The starting design was a 118-residue nanobody that sat with CDR2 and CDR3 against a patch of strands and adjoining loops on FlhE, a flagellar protein from Gammaproteobacteria. All structures and effects on binding were computed, not measured. Residues are numbered sequentially along each chain, without an antibody scheme.

Target sequence: MTLAAAPLLAAAAGSWVAQAPSLRVIMAERESLSQPLLPPPGSTHEGEIHSVGWRFEQPPGSALSARLCQANRCMTLPSARGQSQALAGLPADEALRFHFALMPGQRRAVRVQGLQVIVNYQ

Starting nanobody: EVQLVESGGGLVQPGGSLTLSCAASGSDFSELIMAWYRQAPGKKRELVAGINVQGQTIYMDSVKGRFTISRDNAKNSVYLQMNSLRAEDTAVYYCAASLGFPFGKSYWGQGTLVTVSS

The two are predicted to dock like this:
Amino acid sequence: MTLAAAPLLAAAAGSWVAQAPSLRVIMAERESLSQPLLPPPGSTHEGEIHSVGWRFEQPPGSALSARLCQANRCMTLPSARGQSQALAGLPADEALRFHFALMPGQRRAVRVQGLQVIVNYQ
Amino acid sequence: EVQLVESGGGLVQPGGSLTLSCAASGSDFSELIMAWYRQAPGKKRELVAGINVQGQTIYMDSVKGRFTISRDNAKNSVYLQMNSLRAEDTAVYYCAASLGFPFGKSYWGQGTLVTVSS
Repeated sequence: MTLAAAPLLAAAAGSWVAQAPSLRVIMAERESLSQPLLPPPGSTHEGEIHSVGWRFEQPPGSALSARLCQANRCMTLPSARGQSQALAGLPADEALRFHFALMPGQRRAVRVQGLQVIVNYQ
Repeated sequence: EVQLVESGGGLVQPGGSLTLSCAASGSDFSELIMAWYRQAPGKKRELVAGINVQGQTIYMDSVKGRFTISRDNAKNSVYLQMNSLRAEDTAVYYCAASLGFPFGKSYWGQGTLVTVSS
């Protein structure tokens, strides 16, 4: 309810959700990148990111470095799910990608799945 | 810049235990991937154990079950508990840190000597 919130409909706070297919992460020396996570077509998502929520799933016992990026602006993901304002201020209508690398010493390739983001924008 | 200071090395008999510590400064420790490497005389430096920002761990096969890496983000420190030490564990042990990918900017401590002998 736009309650007694600000008199204007404050620049409409909004969100979008996207998912990406699973991917295999194969080495420590080079990232494996997800397919782009894009806002749904058909509506505008003008504005700037306020916060981003994410999730992914990895096999138990595996070890990865994970980042979430818009082009070359990235944040390190400290957990398989969470929320952060580290990308606040970036355009809300551009794609995000997960970037994964094996932790040094992890020898077997790792399949990551359940890739999802929620972008909250303003 | 990240600075790393190791401590806890020394002389120990086979079967004994040591705890190595590494204190980090100069960056947000919670964003660092931390590792212990070792280098024995005449050998290449090798990864012993690592722990990432999520707390996931890696161990070389010869130390699994005997060594445990842990981190304490409140104290900006990483630890290596070494149990059931063997002569082949004799080496200089180095603490290492990386700011995540790309792993090219790695920071290293000066090393601490662990000698396991009768």

In CDR2, Asn52 and Gln56 both hydrogen-bonded to the backbone of target Leu64, and Gln56 also bonded to target Gln58. Binder Gln54 lay against target Pro78 and Ser79, and binder Ile58 against target Met103 and Gly105. In CDR3, Phe101 covered target Glu29, Arg30, Glu31 and Ala101, while Phe103 met target Ala28, Ser65, Ala101 and Pro104.

The first mutant, E31D in CDR1 with S98F in CDR3, ranked higher than the start and became the current lead. Neither original residue had a steady contact; Asp31 only grazed target Thr76, and Phe98 made no lasting contact. Elsewhere, binder Val53 gained target Thr76 and binder Pro102 gained target Ala28 and Met103, while binder Phe101 and Phe103 lost some packing. The mutated residues' own contacts did not explain the gain.

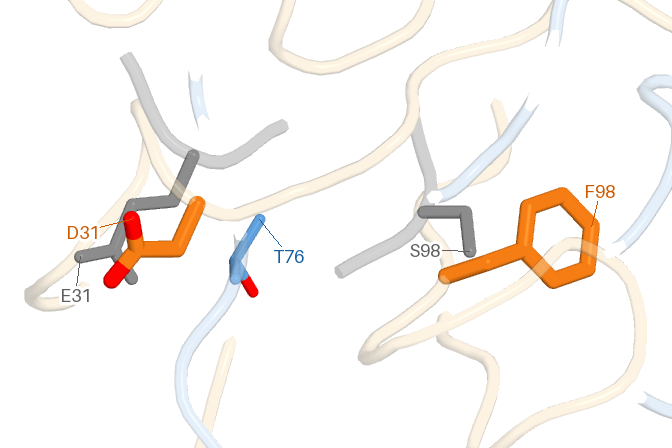
E31D and S98F with target Thr76; in close-ups, old side chains are gray, new ones orange and target residues blue. These views use one predicted model apiece and draw its polar contacts as dashes; a bond that most other predictions lack is treated as absent in the text.

N52P in CDR2 with G100A in CDR3 was predicted to impair binding severely. Asn52 had bonded to target Leu64 and touched target Met103, and Gly100 had brushed target Ser65 and Arg67. The mutant could not be placed reliably. Proline lacks the amide needed for that bond, although the added methyl at position 100 may also have mattered.

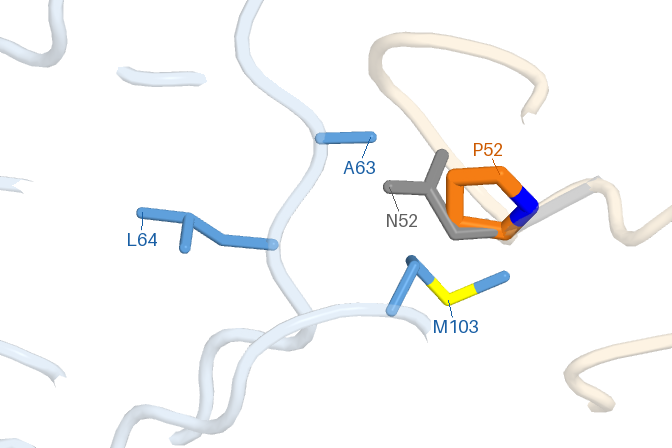
N52P, overlaid on the earlier pose, with target Ala63, Leu64 and Met103.

Q54L in CDR2 with P102Y in CDR3 ranked far lower than the current lead. Gln54 had rested on target Pro78 and Ser79, and Pro102 on target Ala28, Met103 and Pro104. No dependable pose emerged, so the loss of a polar group could not be separated from the added bulk in CDR3.

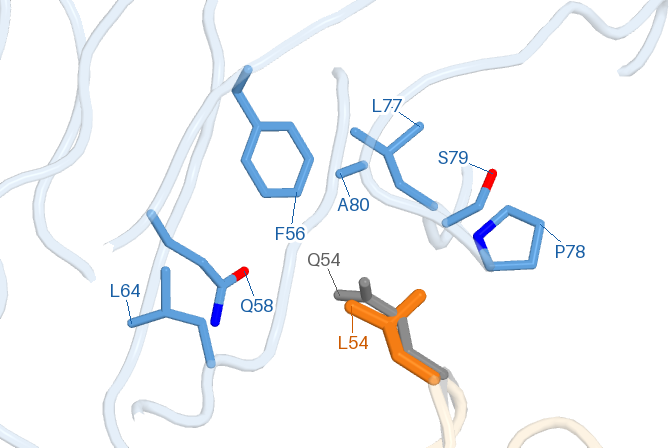
Q54L with the target residues around Pro78 and Ser79.

With D28S in CDR1 and V53P in CDR2, predicted binding was improved, and both were carried forward. Binder position 28 had no steady contact before or after. Pro53 kept valine's contact with target Thr76 but not with target Pro78, and binder Gln54 gained a hydrogen bond to the target Leu64 backbone. Proline may have favorably restrained CDR2, though its effect was not isolated.

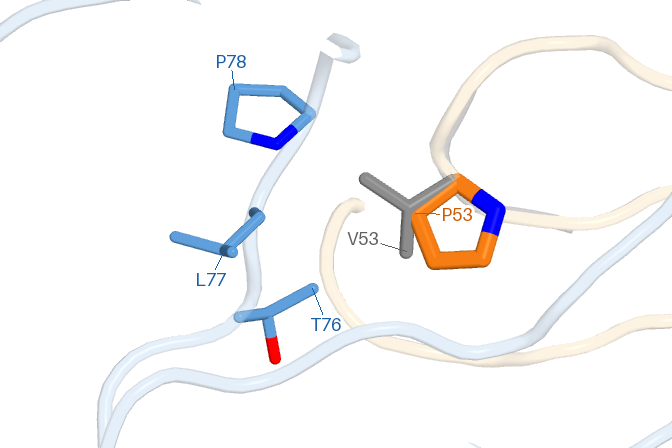
V53P with target Thr76, Leu77 and Pro78.

The CDR3 mutant F101D/P102L ranked far lower. Phe101 had packed against target Glu31 and Ala101; Asp101 bonded to the backbone of that glutamate but brought a like charge close to it. Leu102, replacing a proline that by then had no steady contact, formed a backbone hydrogen bond with target Ala28. Binder Gln54 and Gln56 lost their bonds to target Leu64 and Gln58, respectively. Charge repulsion plausibly outweighed the new contacts.

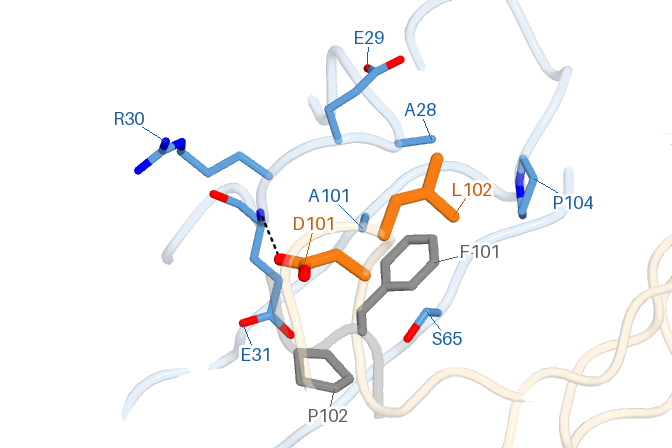
F101D and P102L with target Ala28, Glu29, Arg30, Glu31 and Pro104.

Pairing the CDR2 reversion P53V with F101D sharply reduced predicted binding. Pro53 had touched target Thr76, and Phe101 target Glu31 and Ala101, but the mutant's placement was uncertain. Because valine had been tolerated earlier, an aspartate facing the acidic target strand was the likelier cause.

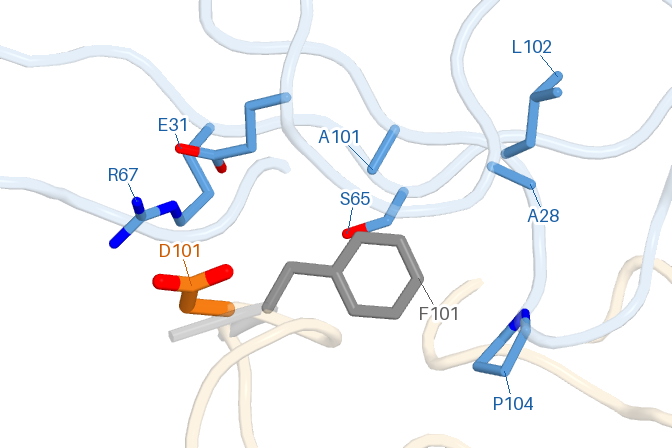
F101D with target Glu31, Arg67 and Ala101.

I33N in CDR1 with P102L in CDR3 ranked far higher, and this mutant became the current lead. Asn33 retained isoleucine's packing against target Met103 and added a hydrogen bond to target Ser65, giving that hydroxyl a polar partner. Leu102 again made a backbone-to-backbone bond with target Ala28 and packed against target Ala28, Glu29 and Pro104. Unlike proline, leucine offers a backbone NH and a projecting hydrophobic side chain. Binder Phe98 also gained target Met103, although binder Gln54 lost its bond to target Leu64. Neither mutation could be credited alone, but the result further implicated Asp101 in the earlier F101D/P102L loss.

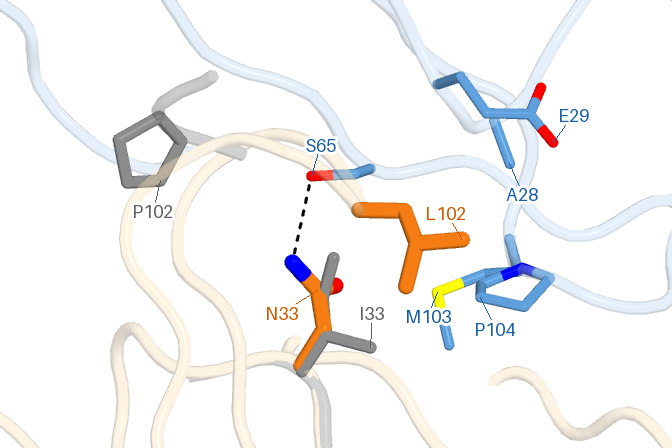
I33N and P102L, with the old binder overlaid on the new pose, beside target Ala28, Glu29, Ser65, Met103 and Pro104.

Predicted binding was greatly reduced by N52D in CDR2 with G100N in CDR3. In the current lead, Asn52 bonded to the target Leu64 backbone and the Gly100 backbone bonded to target Ser65; the mutant had no credible pose. Aspartate lacks asparagine's side-chain hydrogen-bond donor, and a side chain at position 100 may have hindered close approach to the strand.

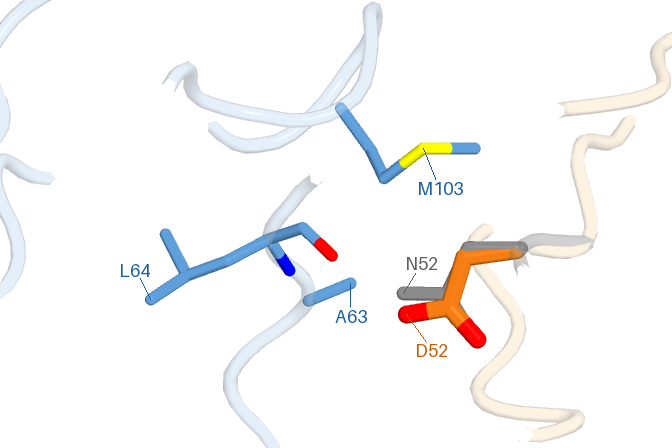
N52D, overlaid on the earlier pose, with target Ala63, Leu64 and Met103.

N52Q in CDR2 with L102E in CDR3 ranked far lower. The longer Gln52 still bonded to target Leu64 and reached target Gln58, but left target Met103. Glu102 held none of leucine's contacts, perhaps because it was repelled by target Glu29. The nanobody shifted, bringing framework Tyr37 onto target Pro104 and drawing binder Asp31 and Pro53 off target Thr76.

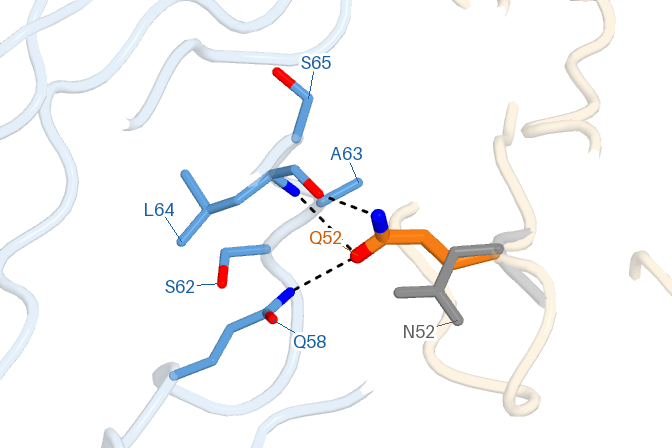
N52Q, with the old binder overlaid on the new pose, beside target Gln58, Ala63 and Leu64.

The combination of N33G in CDR1 and Q56N in CDR2 was predicted to impair binding strongly. No trustworthy complex was obtained. Glycine removed the side chain that had met target Ser65 and Met103, while asparagine, a methylene shorter than glutamine, may have been unable to bridge target Gln58 and Leu64.

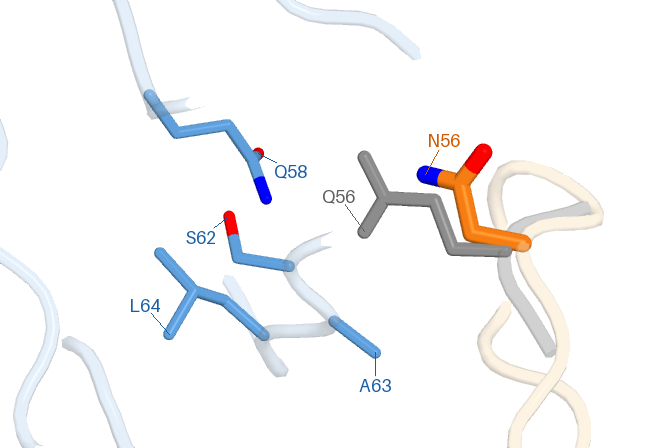
Q56N, overlaid on the earlier pose, with target Gln58, Ala63 and Leu64.

A mutant carrying P53F in CDR2 and F101R in CDR3 ranked far lower. Pro53 had lain against target Thr76, and Phe101 across target Glu29, Arg30 and Glu31; their replacements could not be located with confidence. Arginine might have complemented the glutamates, but target Arg30 lay in the same stretch, and the bulky Phe53 could equally have been responsible.

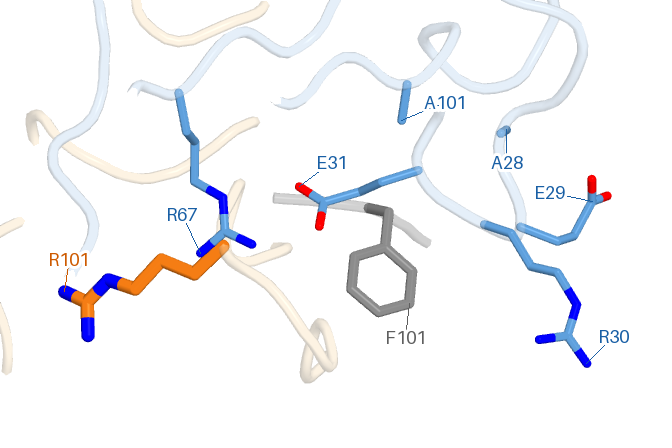
F101R, overlaid on the earlier pose, with target Glu29, Arg30, Glu31 and Arg67.

With I58Q in CDR2 and F101Y in CDR3, predicted binding was much reduced. The new glutamine kept isoleucine's contacts with target Ala63, Gly105 and Gln106 and added a hydrogen bond to the last, while Tyr101 covered the same residues as phenylalanine. Binder Leu102, however, lost its packing against target Ala28 and Glu29. That loss may have contributed, as contacts at the mutated sites did not explain the drop.

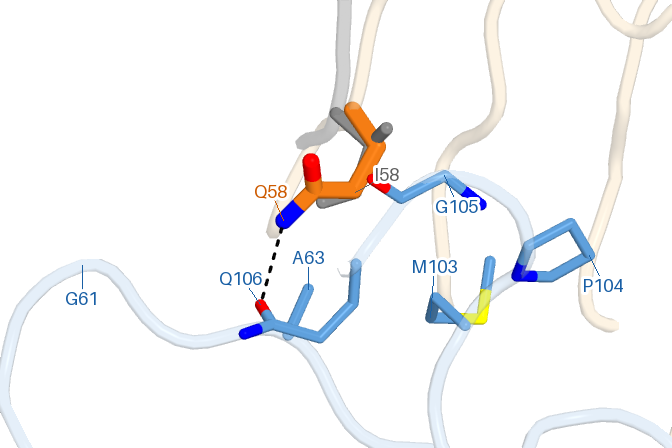
I58Q with target Ala63, Gly105 and Gln106.

Q56N in CDR2 with G100H in CDR3 ranked far lower. Asn56 lost glutamine's hold on target Gln58, Ala63 and Leu64. His100 packed against target Ser65 and Arg67 in place of glycine's backbone hydrogen bond. The pose moved, and binder Asn33 parted from target Ser65 and Met103, consistent with too little reach at position 56, too much bulk at 100, or both.

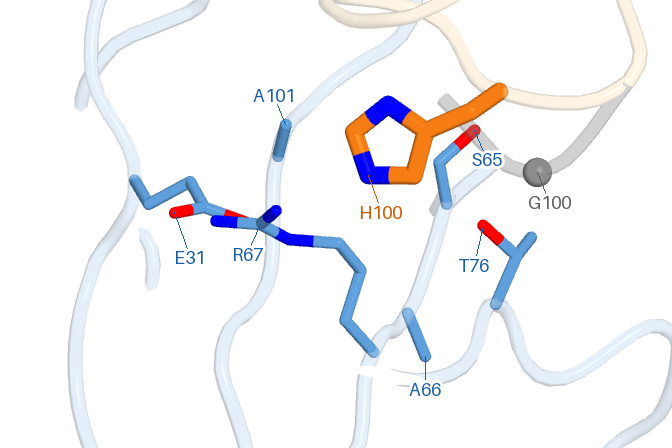
G100H, with the old binder overlaid on the new pose, beside target Ser65 and Arg67.

Together, the CDR3 mutations F98D and F103V were predicted to impair binding substantially. Phe98 had packed against target Met103 and Pro104, a nonpolar surface poorly suited to a carboxylate, and Asp98 made no steady contact. Val103 still touched target Glu29, as phenylalanine had. Binder Asn33 also lost target Met103 and binder Leu102 lost target Ala28, suggesting that one or both rings had supported neighboring contacts.

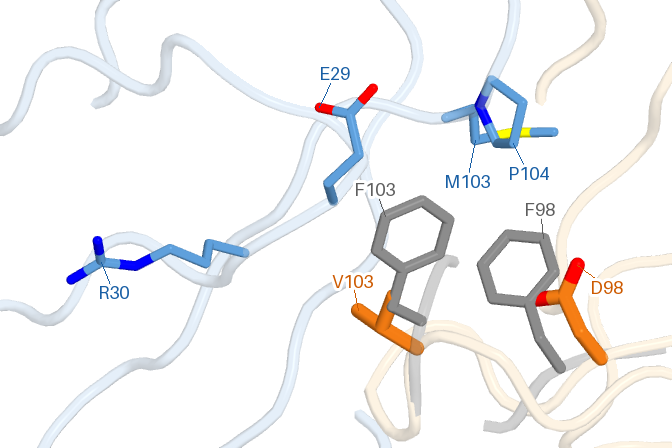
F98D and F103V with target Glu29, Arg30, Met103 and Pro104.

The CDR2 mutant P53L/I58L ranked far lower. Pro53 had contacted target Thr76, and Ile58 target Ala63, Gly105 and Gln106, but no convincing arrangement was found for the leucines. Since both sites stayed hydrophobic, side-chain shape or loop geometry probably mattered.

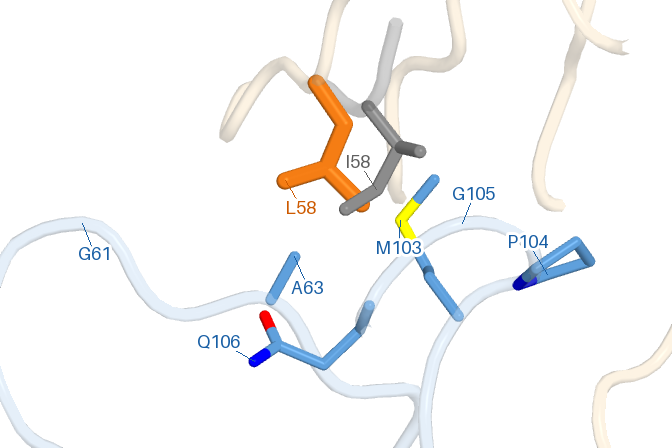
I58L with target Ala63, Gly105 and Gln106.

G50R in CDR2 with F103R in CDR3 greatly reduced predicted binding. Gly50 had lain just within reach of target Met103, and Phe103 against target Glu29. The mutant gave no reliable pose. Arginine at position 50 may have crowded the nonpolar target loop, outweighing any attraction between binder Arg103 and target Glu29.

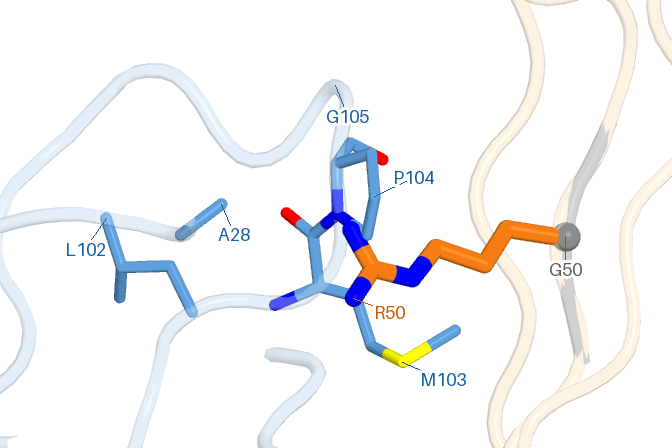
G50R, overlaid on the earlier pose, with target Met103, Pro104 and Gly105.

Q56N with T57A, both in CDR2, ranked far lower. Gln56 had bonded to target Gln58 and Leu64, whereas Thr57 had only skimmed target Ala63; the mutant's position was unresolved. Every mutant containing Q56N fared poorly, which pointed to the shortened side chain, although it was never tested alone.

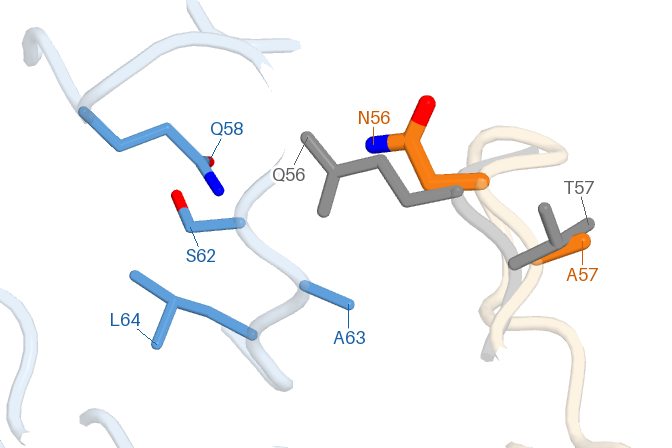
Q56N and T57A, overlaid on the earlier pose, with target Gln58, Ala63 and Leu64.

The best design overall carried D28S, E31D, I33N, V53P, S98F and P102L. It ranked far higher than the start, and its interface was predicted with confidence.

Final nanobody: EVQLVESGGGLVQPGGSLTLSCAASGSSFSDLNMAWYRQAPGKKRELVAGINPQGQTIYMDSVKGRFTISRDNAKNSVYLQMNSLRAEDTAVYYCAAFLGFLFGKSYWGQGTLVTVSS

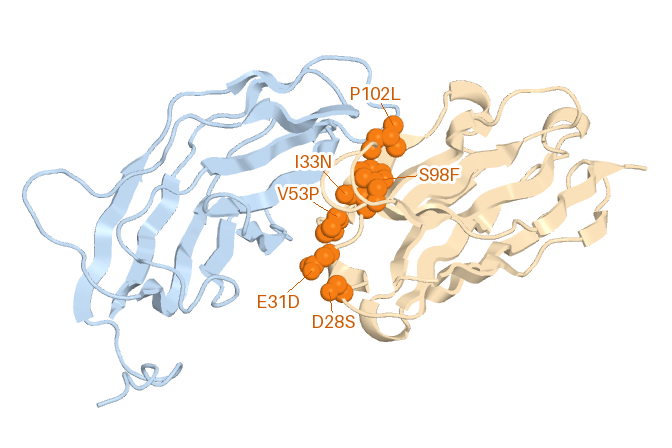
The final complex, with the target pale blue, the binder pale orange and side chains that differ from the start as orange spheres.

Overall, the predictions favored a binder that met the target's Leu64–Ser65 strand with hydrogen bonds from Asn33, Asn52, the longer Gln56 and the backbone of Gly100. Around these they favored hydrophobic packing: Ile58, Phe98 and framework Leu47 against the target's Met103–Gln106 loop, Pro53 against target Thr76, and Phe101, Leu102 and Phe103 along target Ala28–Glu31, with the backbone at position 102 bonding to target Ala28. They disfavored charged residues at binder positions 98 and 101–103, side chains in place of Gly50 or Gly100, a shorter amide at 56, and even conservative replacements of Asn52 or Ile58. Because mutations were made in pairs, each single-position preference remained an inference.